# Editing a minibinder against an archaeal DNA methyltransferase

Target, methylated-DNA--[protein]-cysteine S-methyltransferase from a Nitrososphaeria archaeon: MKYCFFETPFKVLLGYIWSEKGLREMCFYENLEDFKKYVREEYPEAVEGRLVELEEQLERYFKGECRCIDFPLNIYGTIFQKSVWSIVRKIPYGEVRSYKWVAEQLGKPRYSRAVGRALASNPVVLVIPCHRVIRSDGSLGGYGGRVWLKEELIKFEKKFTENLRFKQAKQL

Starting binder, 63 residues: SSEFEDMTKRQQITYARGEIGELTGDDSAKNYDPKEIARKIKELAKTRPELLEKYKSFLEKYL

In silico complex, binder last:
């Protein structure tokens, strides 16, 4: 196991942990000390390294390029959790869907609360873009106690999606 | 399964909360501590005996 971090423009960092089998965890942290403490406790054999391909994708994401962060995953979850995460991973950059919509995509239209629980257990933020899932009434729902960051990420993606579509339309 | 035993303590707790919520429909499962998880898994195992083997080491640690 290896670990690294990425400083974001939102005054939080991304801590990520991987092996040759893929990305295991990626989460937001207030500071590097909290992330390193987590690594020492949960992955005591992990060493600091670099994951250049993911770092380049994170750089492009935070520069406002309209791309999904796409990286091989080696994550744990129930069959239901993995099904939810798979649907959510397909939500395009700059778009949002409801918890109800996700439940409907699973053929389980009454399961929107269970979808919310599965997304609260997301092991890899951004790659599984749970910030793009909101309530049907337009309210945000949860984001691991950082609803402000969920709002900022949604606004960020919409801003750059509009700029990109405008630029592409001019080039046609 | 061997996948569960390869999880970290935090991952095992998150996984078990998820499975209890799926089996019971109970939203409060997301807040269960490890002892509450173990008790609930043992209760569910009365009708789902495969859970005893899946969670064996977890049950031994917290029950």

The site centers on a target loop carrying Y76, G77 and T78, with F80 and K82 in the following helix. One flank offers E25, Y38, E42 and Y43, and the other the helical arginines R113 and R117. The binder meets this surface with its N-terminal loop and first two helices.

All structures and binding outcomes here come from computation, not experiment. Each mutant is compared with the current lead, initially the starting binder.

## Q11→K, K30→Y and E60→K

The binder's Q11, in helix 1, hydrogen-bonds to the target's E25 and Y43. K30 in helix 2 and E60 in helix 4 have no stable contact with the target.

Together the edits are predicted to strengthen binding, and this mutant becomes the current lead. K11 forms a salt bridge with E25 and a hydrogen bond to Y38, Y30 rests against R117, and K60 stays off the interface. The binder's G21 loses a backbone hydrogen bond to R117. A positive charge beside a glutamate and an aromatic ring against an arginine are both plausible gains, though their shares cannot be separated.

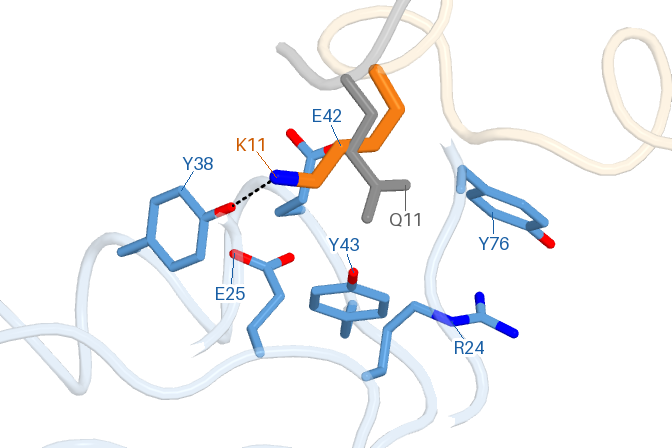
Q11→K near the target's E25, Y38 and Y43, with the old side chain gray, the new one orange and target residues blue. Dashes in these pictures mark polar contacts in a single prediction; some don't hold up in repeat predictions, and the text doesn't count them.

## E3→A and D27→S

E3, in the binder's N-terminal loop, lies against the target's Y76 and pairs with K82. D27, in helix 2, lies against R113 and forms salt bridges with R113 and R117.

Computed binding drops sharply, and no reliable pose emerges. Removing acids that face positive target residues at both ends of the interface is the likely cause.

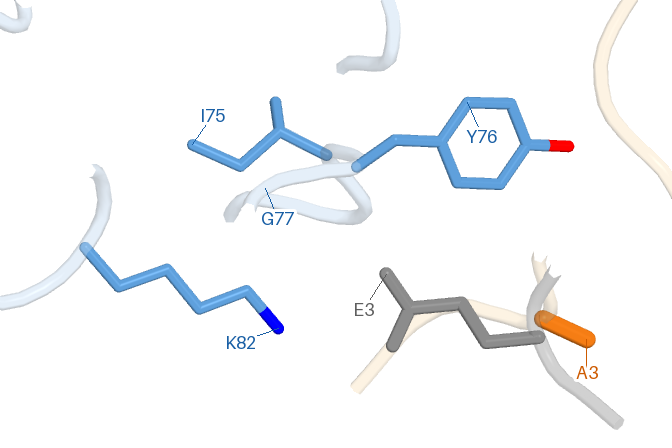
E3→A beside the target's Y76, G77 and K82.

## Y15→T

Y15 extends from the binder's helix 1 to cover the target's G77 and T78.

This single edit is predicted to weaken binding greatly, leaving the binder's placement uncertain. Glycine leaves the target's backbone exposed, a good seat for a flat ring. Threonine is probably too short to cover it, and its branched side chain is also less suited to a helix.

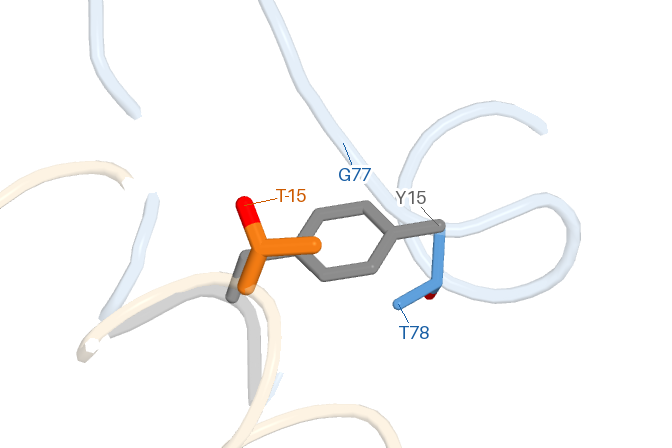
Y15→T overlaid on the current lead's pose, with the target's G77 and T78.

## D27→E

The binder's D27 touches R113 and pairs with both of the target's arginines, R113 and R117.

Computed binding is essentially unchanged, so the current lead keeps D27. Glutamate still lies against R113 but forms a salt bridge only with R117. Keeping a negative charge here may matter more than its exact reach.

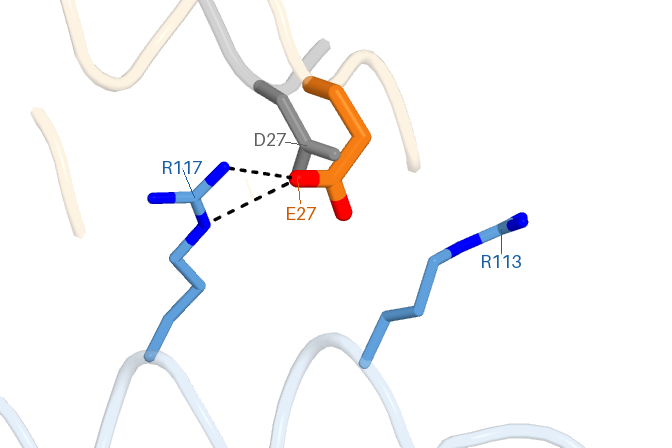
D27→E with the target's R113 and R117.

## R10→Y and Y15→A

In the current lead, R10 of helix 1 contacts the target's Y38 and forms a salt bridge with E42. Y15 covers G77 and T78.

The pair is predicted to weaken binding severely, and the model finds no convincing complex. Losing the ring at 15 could be enough, as Y15→T suggests, so the cost of giving up the charge at 10 is unknown.

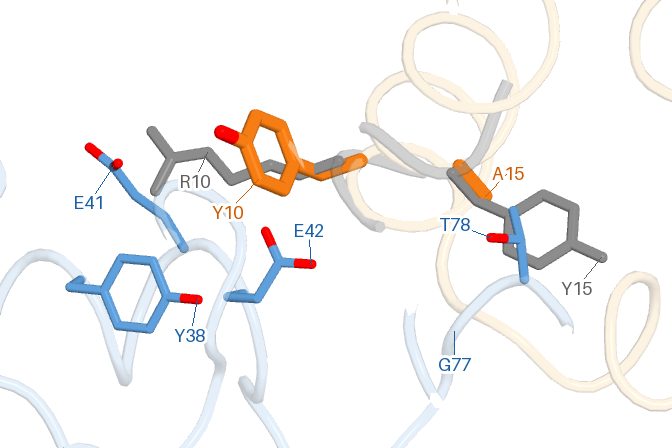
R10→Y and Y15→A overlaid on the current lead's pose, near the target's Y38, E42, G77 and T78.

## E3→R, E19→D and E22→R

The binder's E3 contacts the target's Y76 and K82. In helix 1, E19 only grazes T78, while E22 hydrogen-bonds to T78 and sits against both T78 and F80.

Computed binding falls steeply, with no dependable pose. An arginine at 3 would face the like charge of K82, and one at 22 would replace a hydrogen-bond acceptor with a bulky donor. Either could be responsible, and E19→D cannot be judged separately.

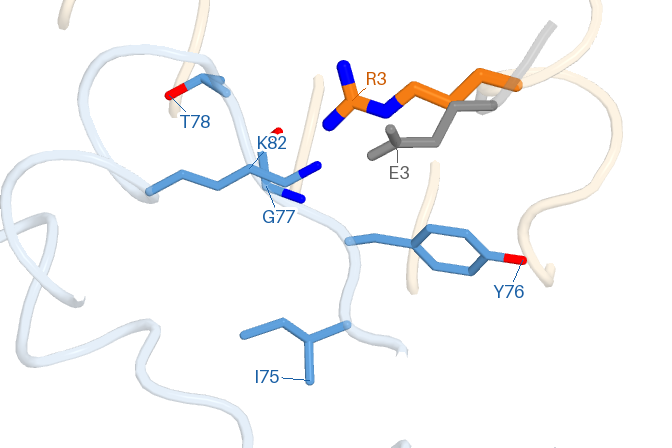
E3→R overlaid on the current lead's pose, near the target's Y76, T78 and K82.

## T8→K

T8, in the binder's loop just before helix 1, touches the target's E42 and hydrogen-bonds to it.

Although lysine might seem a natural partner for that glutamate, computed binding goes down heavily and the pose becomes uncertain. The position probably needs a short hydrogen-bond donor at close range, which a long, flexible lysine cannot imitate. Threonine may also help cap the start of the helix.

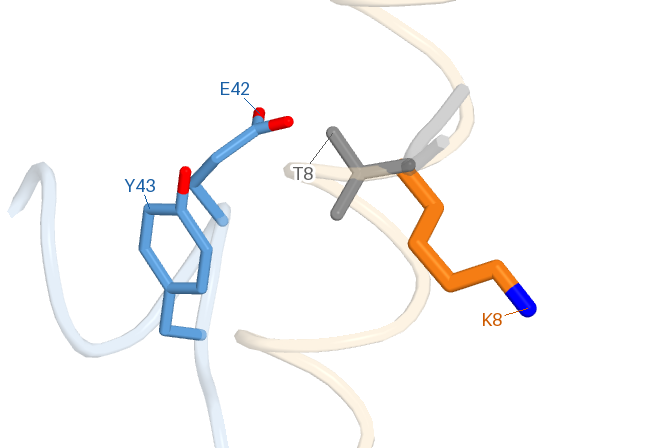
T8→K overlaid on the current lead's pose, with the target's E42 and Y43.

## E3→I, M7→I and E22→D

The binder's loop residues E3 and M7 both rest on the target's Y76, and E3 also pairs with K82. E22 contacts T78 and F80.

A large loss of binding is predicted, with no trustworthy placement. Isoleucine cannot form the K82 salt bridge and may fit Y76 less well than flexible methionine, while aspartate may fall short of T78. The mutant does not show which matters most.

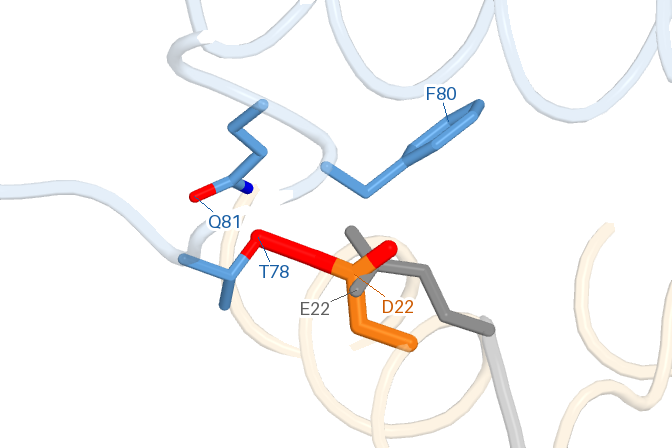
E22→D near the target's T78, F80 and Q81.

## Y15→F, E19→S and E22→R

These helix 1 positions all face the target's central loop. Y15 covers G77 and T78, E19 brushes T78, and E22 hydrogen-bonds to T78 beside F80.

Computed binding is far lower, and no pose is well supported. Phenylalanine keeps the ring at 15, so suspicion falls on E22→R, shared with an earlier mutant that fared similarly. A role for the tyrosine hydroxyl or for E19 remains possible.

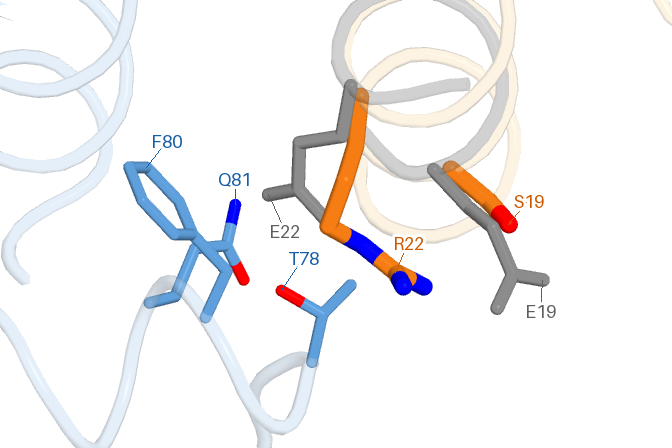
E22→R and E19→S overlaid on the current lead's pose, near the target's T78, F80 and Q81.

## E36→Q

E36 sits in the binder's helix 3 and makes no lasting contact with the target.

Neutralizing it is predicted to strengthen binding, and the edit is carried into the current lead. Q36 also stays clear of the target, so its contacts do not explain the gain.

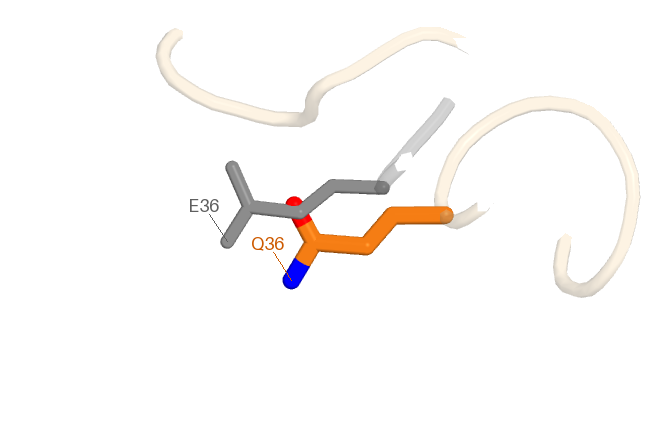
E36→Q, with no target residue close enough to be drawn.

## E3→A

In the current lead, the binder's E3 lies on the target's Y76, pairs with K82 and also hydrogen-bonds to the backbone of G77.

Computed binding goes down. A3 still touches Y76 but loses both polar interactions, which suggests that the carboxylate is useful. The loss is milder than with E3→A and D27→S together, hinting that D27 also contributes, although that mutant came from an earlier lead.

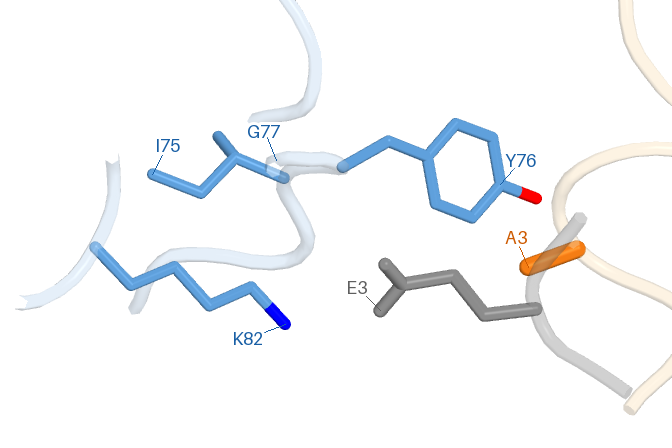
E3→A with the target's I75, Y76, G77 and K82.

## E3→R, K11→M and E22→R

The binder's E3 engages the target's Y76, G77 and K82, and E22 engages T78 and F80. K11 pairs with E25, hydrogen-bonds to Y38 and lies against E42.

This combination is predicted to weaken binding drastically, and it yields no credible pose. Methionine would put a nonpolar side chain among glutamates, but both arginine edits already appeared in a mutant with a comparable loss, so little can be concluded about position 11.

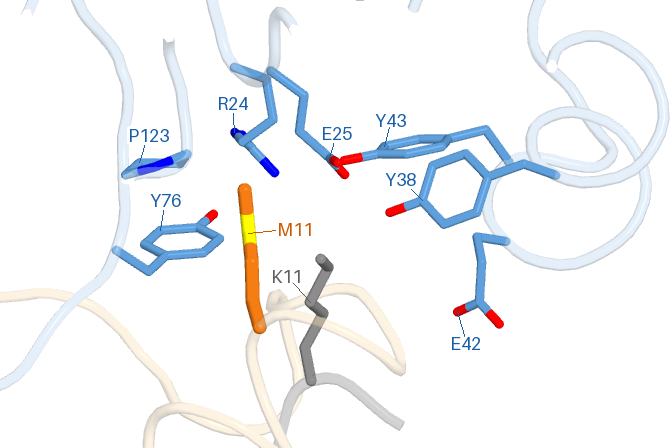
K11→M near the target's E25, Y38, E42 and Y43.

## S2→N and G18→A

Neither S2, in the binder's N-terminal loop, nor G18, in helix 1, has a persistent contact with the target.

Computed binding goes up, and the current lead takes on both edits. N2 remains unengaged, A18 lightly touches the target's T78 and Q81, and E3 loses its hydrogen bond to G77. Alanine may steady the helix and fill a small gap, but its effect is not separated from that of S2→N.

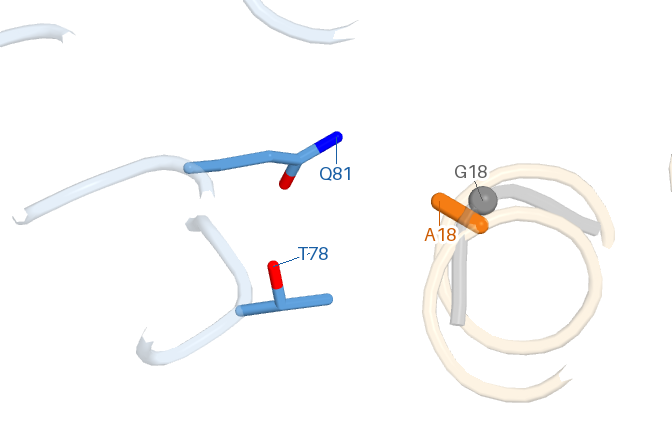
G18→A beside the target's T78 and Q81.

## K11→Q, Y30→F and A38→V

The binder's K11 contacts the target's E25, Y38 and E42, and Y30 rests against R117. The binder's A38, in helix 3, has no regular target contact.

These edits are predicted to weaken binding. Q11 trades the lysine's contacts for a hydrogen bond to Y43 and contact with Y76, and the binder's T8 no longer lies against E42. F30 stays on R117, and V38 remains off the interface. The lost E25 salt bridge is the likeliest cause, consistent with the gain that accompanied Q11→K, though neither mutant isolates it.

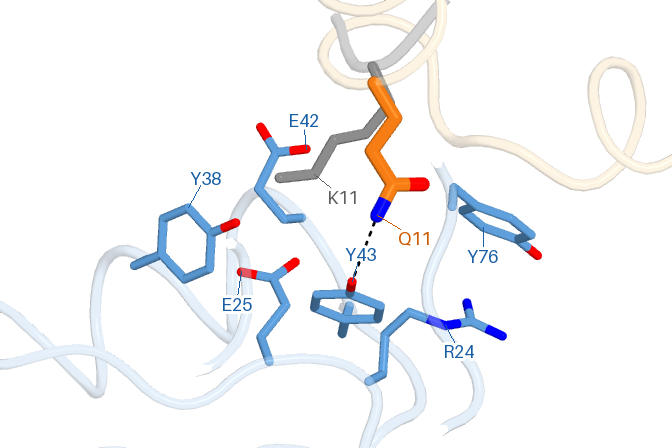
K11→Q near the target's E25, Y38, Y43 and Y76.

## R10→M and Y30→E

The binder's R10 lies against the target's E42 and forms a salt bridge with it. Y30 contacts R117.

Computed binding declines. M10 only skims E42, E30 hardly reaches R117, and T8 loses its packing against E42, although E3 regains the hydrogen bond to G77. Either edit could explain the loss. Notably, E30 forms no salt bridge with R117, so opposite charge does not guarantee a replacement for the ring's contact.

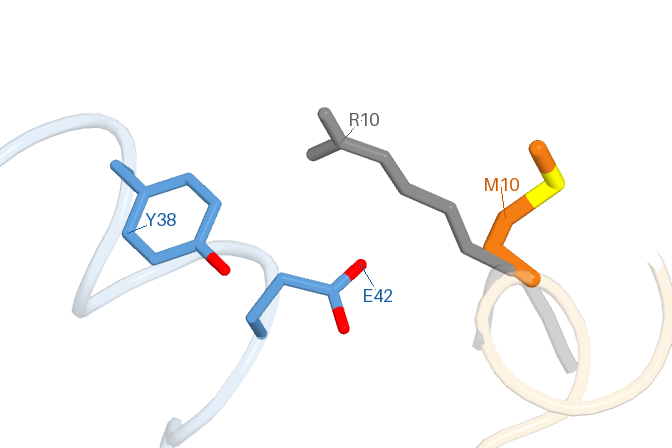
R10→M with the target's Y38 and E42.

## G21→A

G21, in the binder's helix 1, has no steady contact with the target in the current lead.

Predicted binding stays about level, and the edit is not kept. A21 makes no contact either, and any help alanine gives the helix does not show in the outcome.

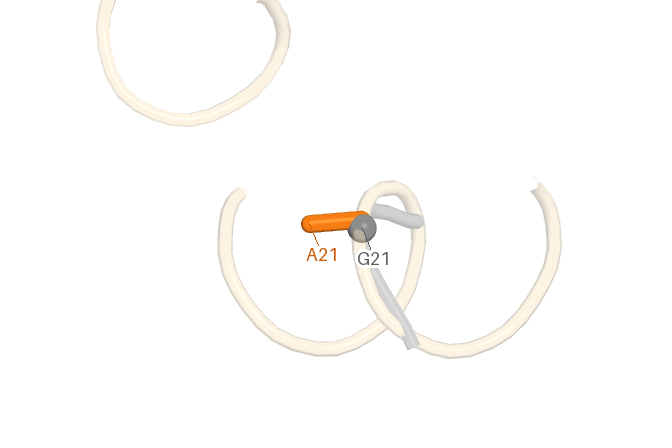
G21→A, with no target residue near enough to be drawn.

## The resulting design

The best design overall carries S2→N, Q11→K, G18→A, K30→Y, E36→Q and E60→K. It is predicted to bind far more strongly than the starting binder, with a confidently modelled interface.

Final sequence: SNEFEDMTKRKQITYARAEIGELTGDDSAYNYDPKQIARKIKELAKTRPELLEKYKSFLKKYL

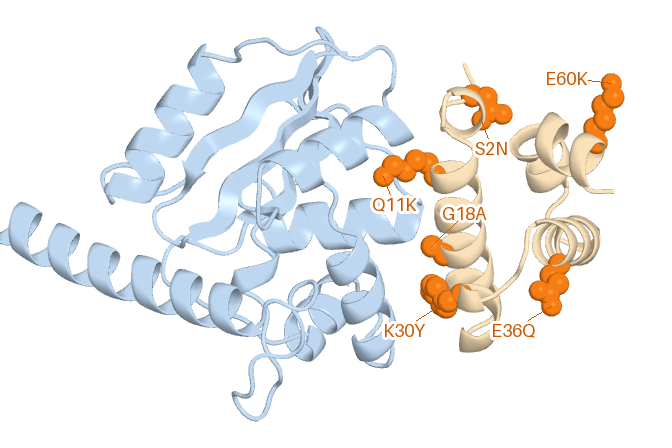
The final complex, with the target pale blue, the binder pale orange and side chains that differ from the start as orange spheres.

## What this target wants from a binder

At the central loop, the predictions favor the binder's Y15 over the target's G77 and T78, M7 against Y76, and E22 against T78 and F80. The case for Y15 rests on a single edit, whereas M7 and E22 were changed only in combinations. A small alanine is accommodated at 18.

On the flanks, they favor complementary charges: binder K11 and R10 facing the target's E25 and E42, glutamate at 3 facing K82, and either acid at 27 beside R113 and R117. Position 8 suits a short hydrogen-bonding threonine next to E42, and position 30 an aromatic ring against R117.

The predictions argue most directly against shrinking Y15, putting lysine at 8 or removing the acid at 3. Combinations that put arginine at 3 or 22, or remove the positive charge at 10 or 11, also lower computed binding. A charge appears to help only where its side chain can reach a partner without displacing a closer fit.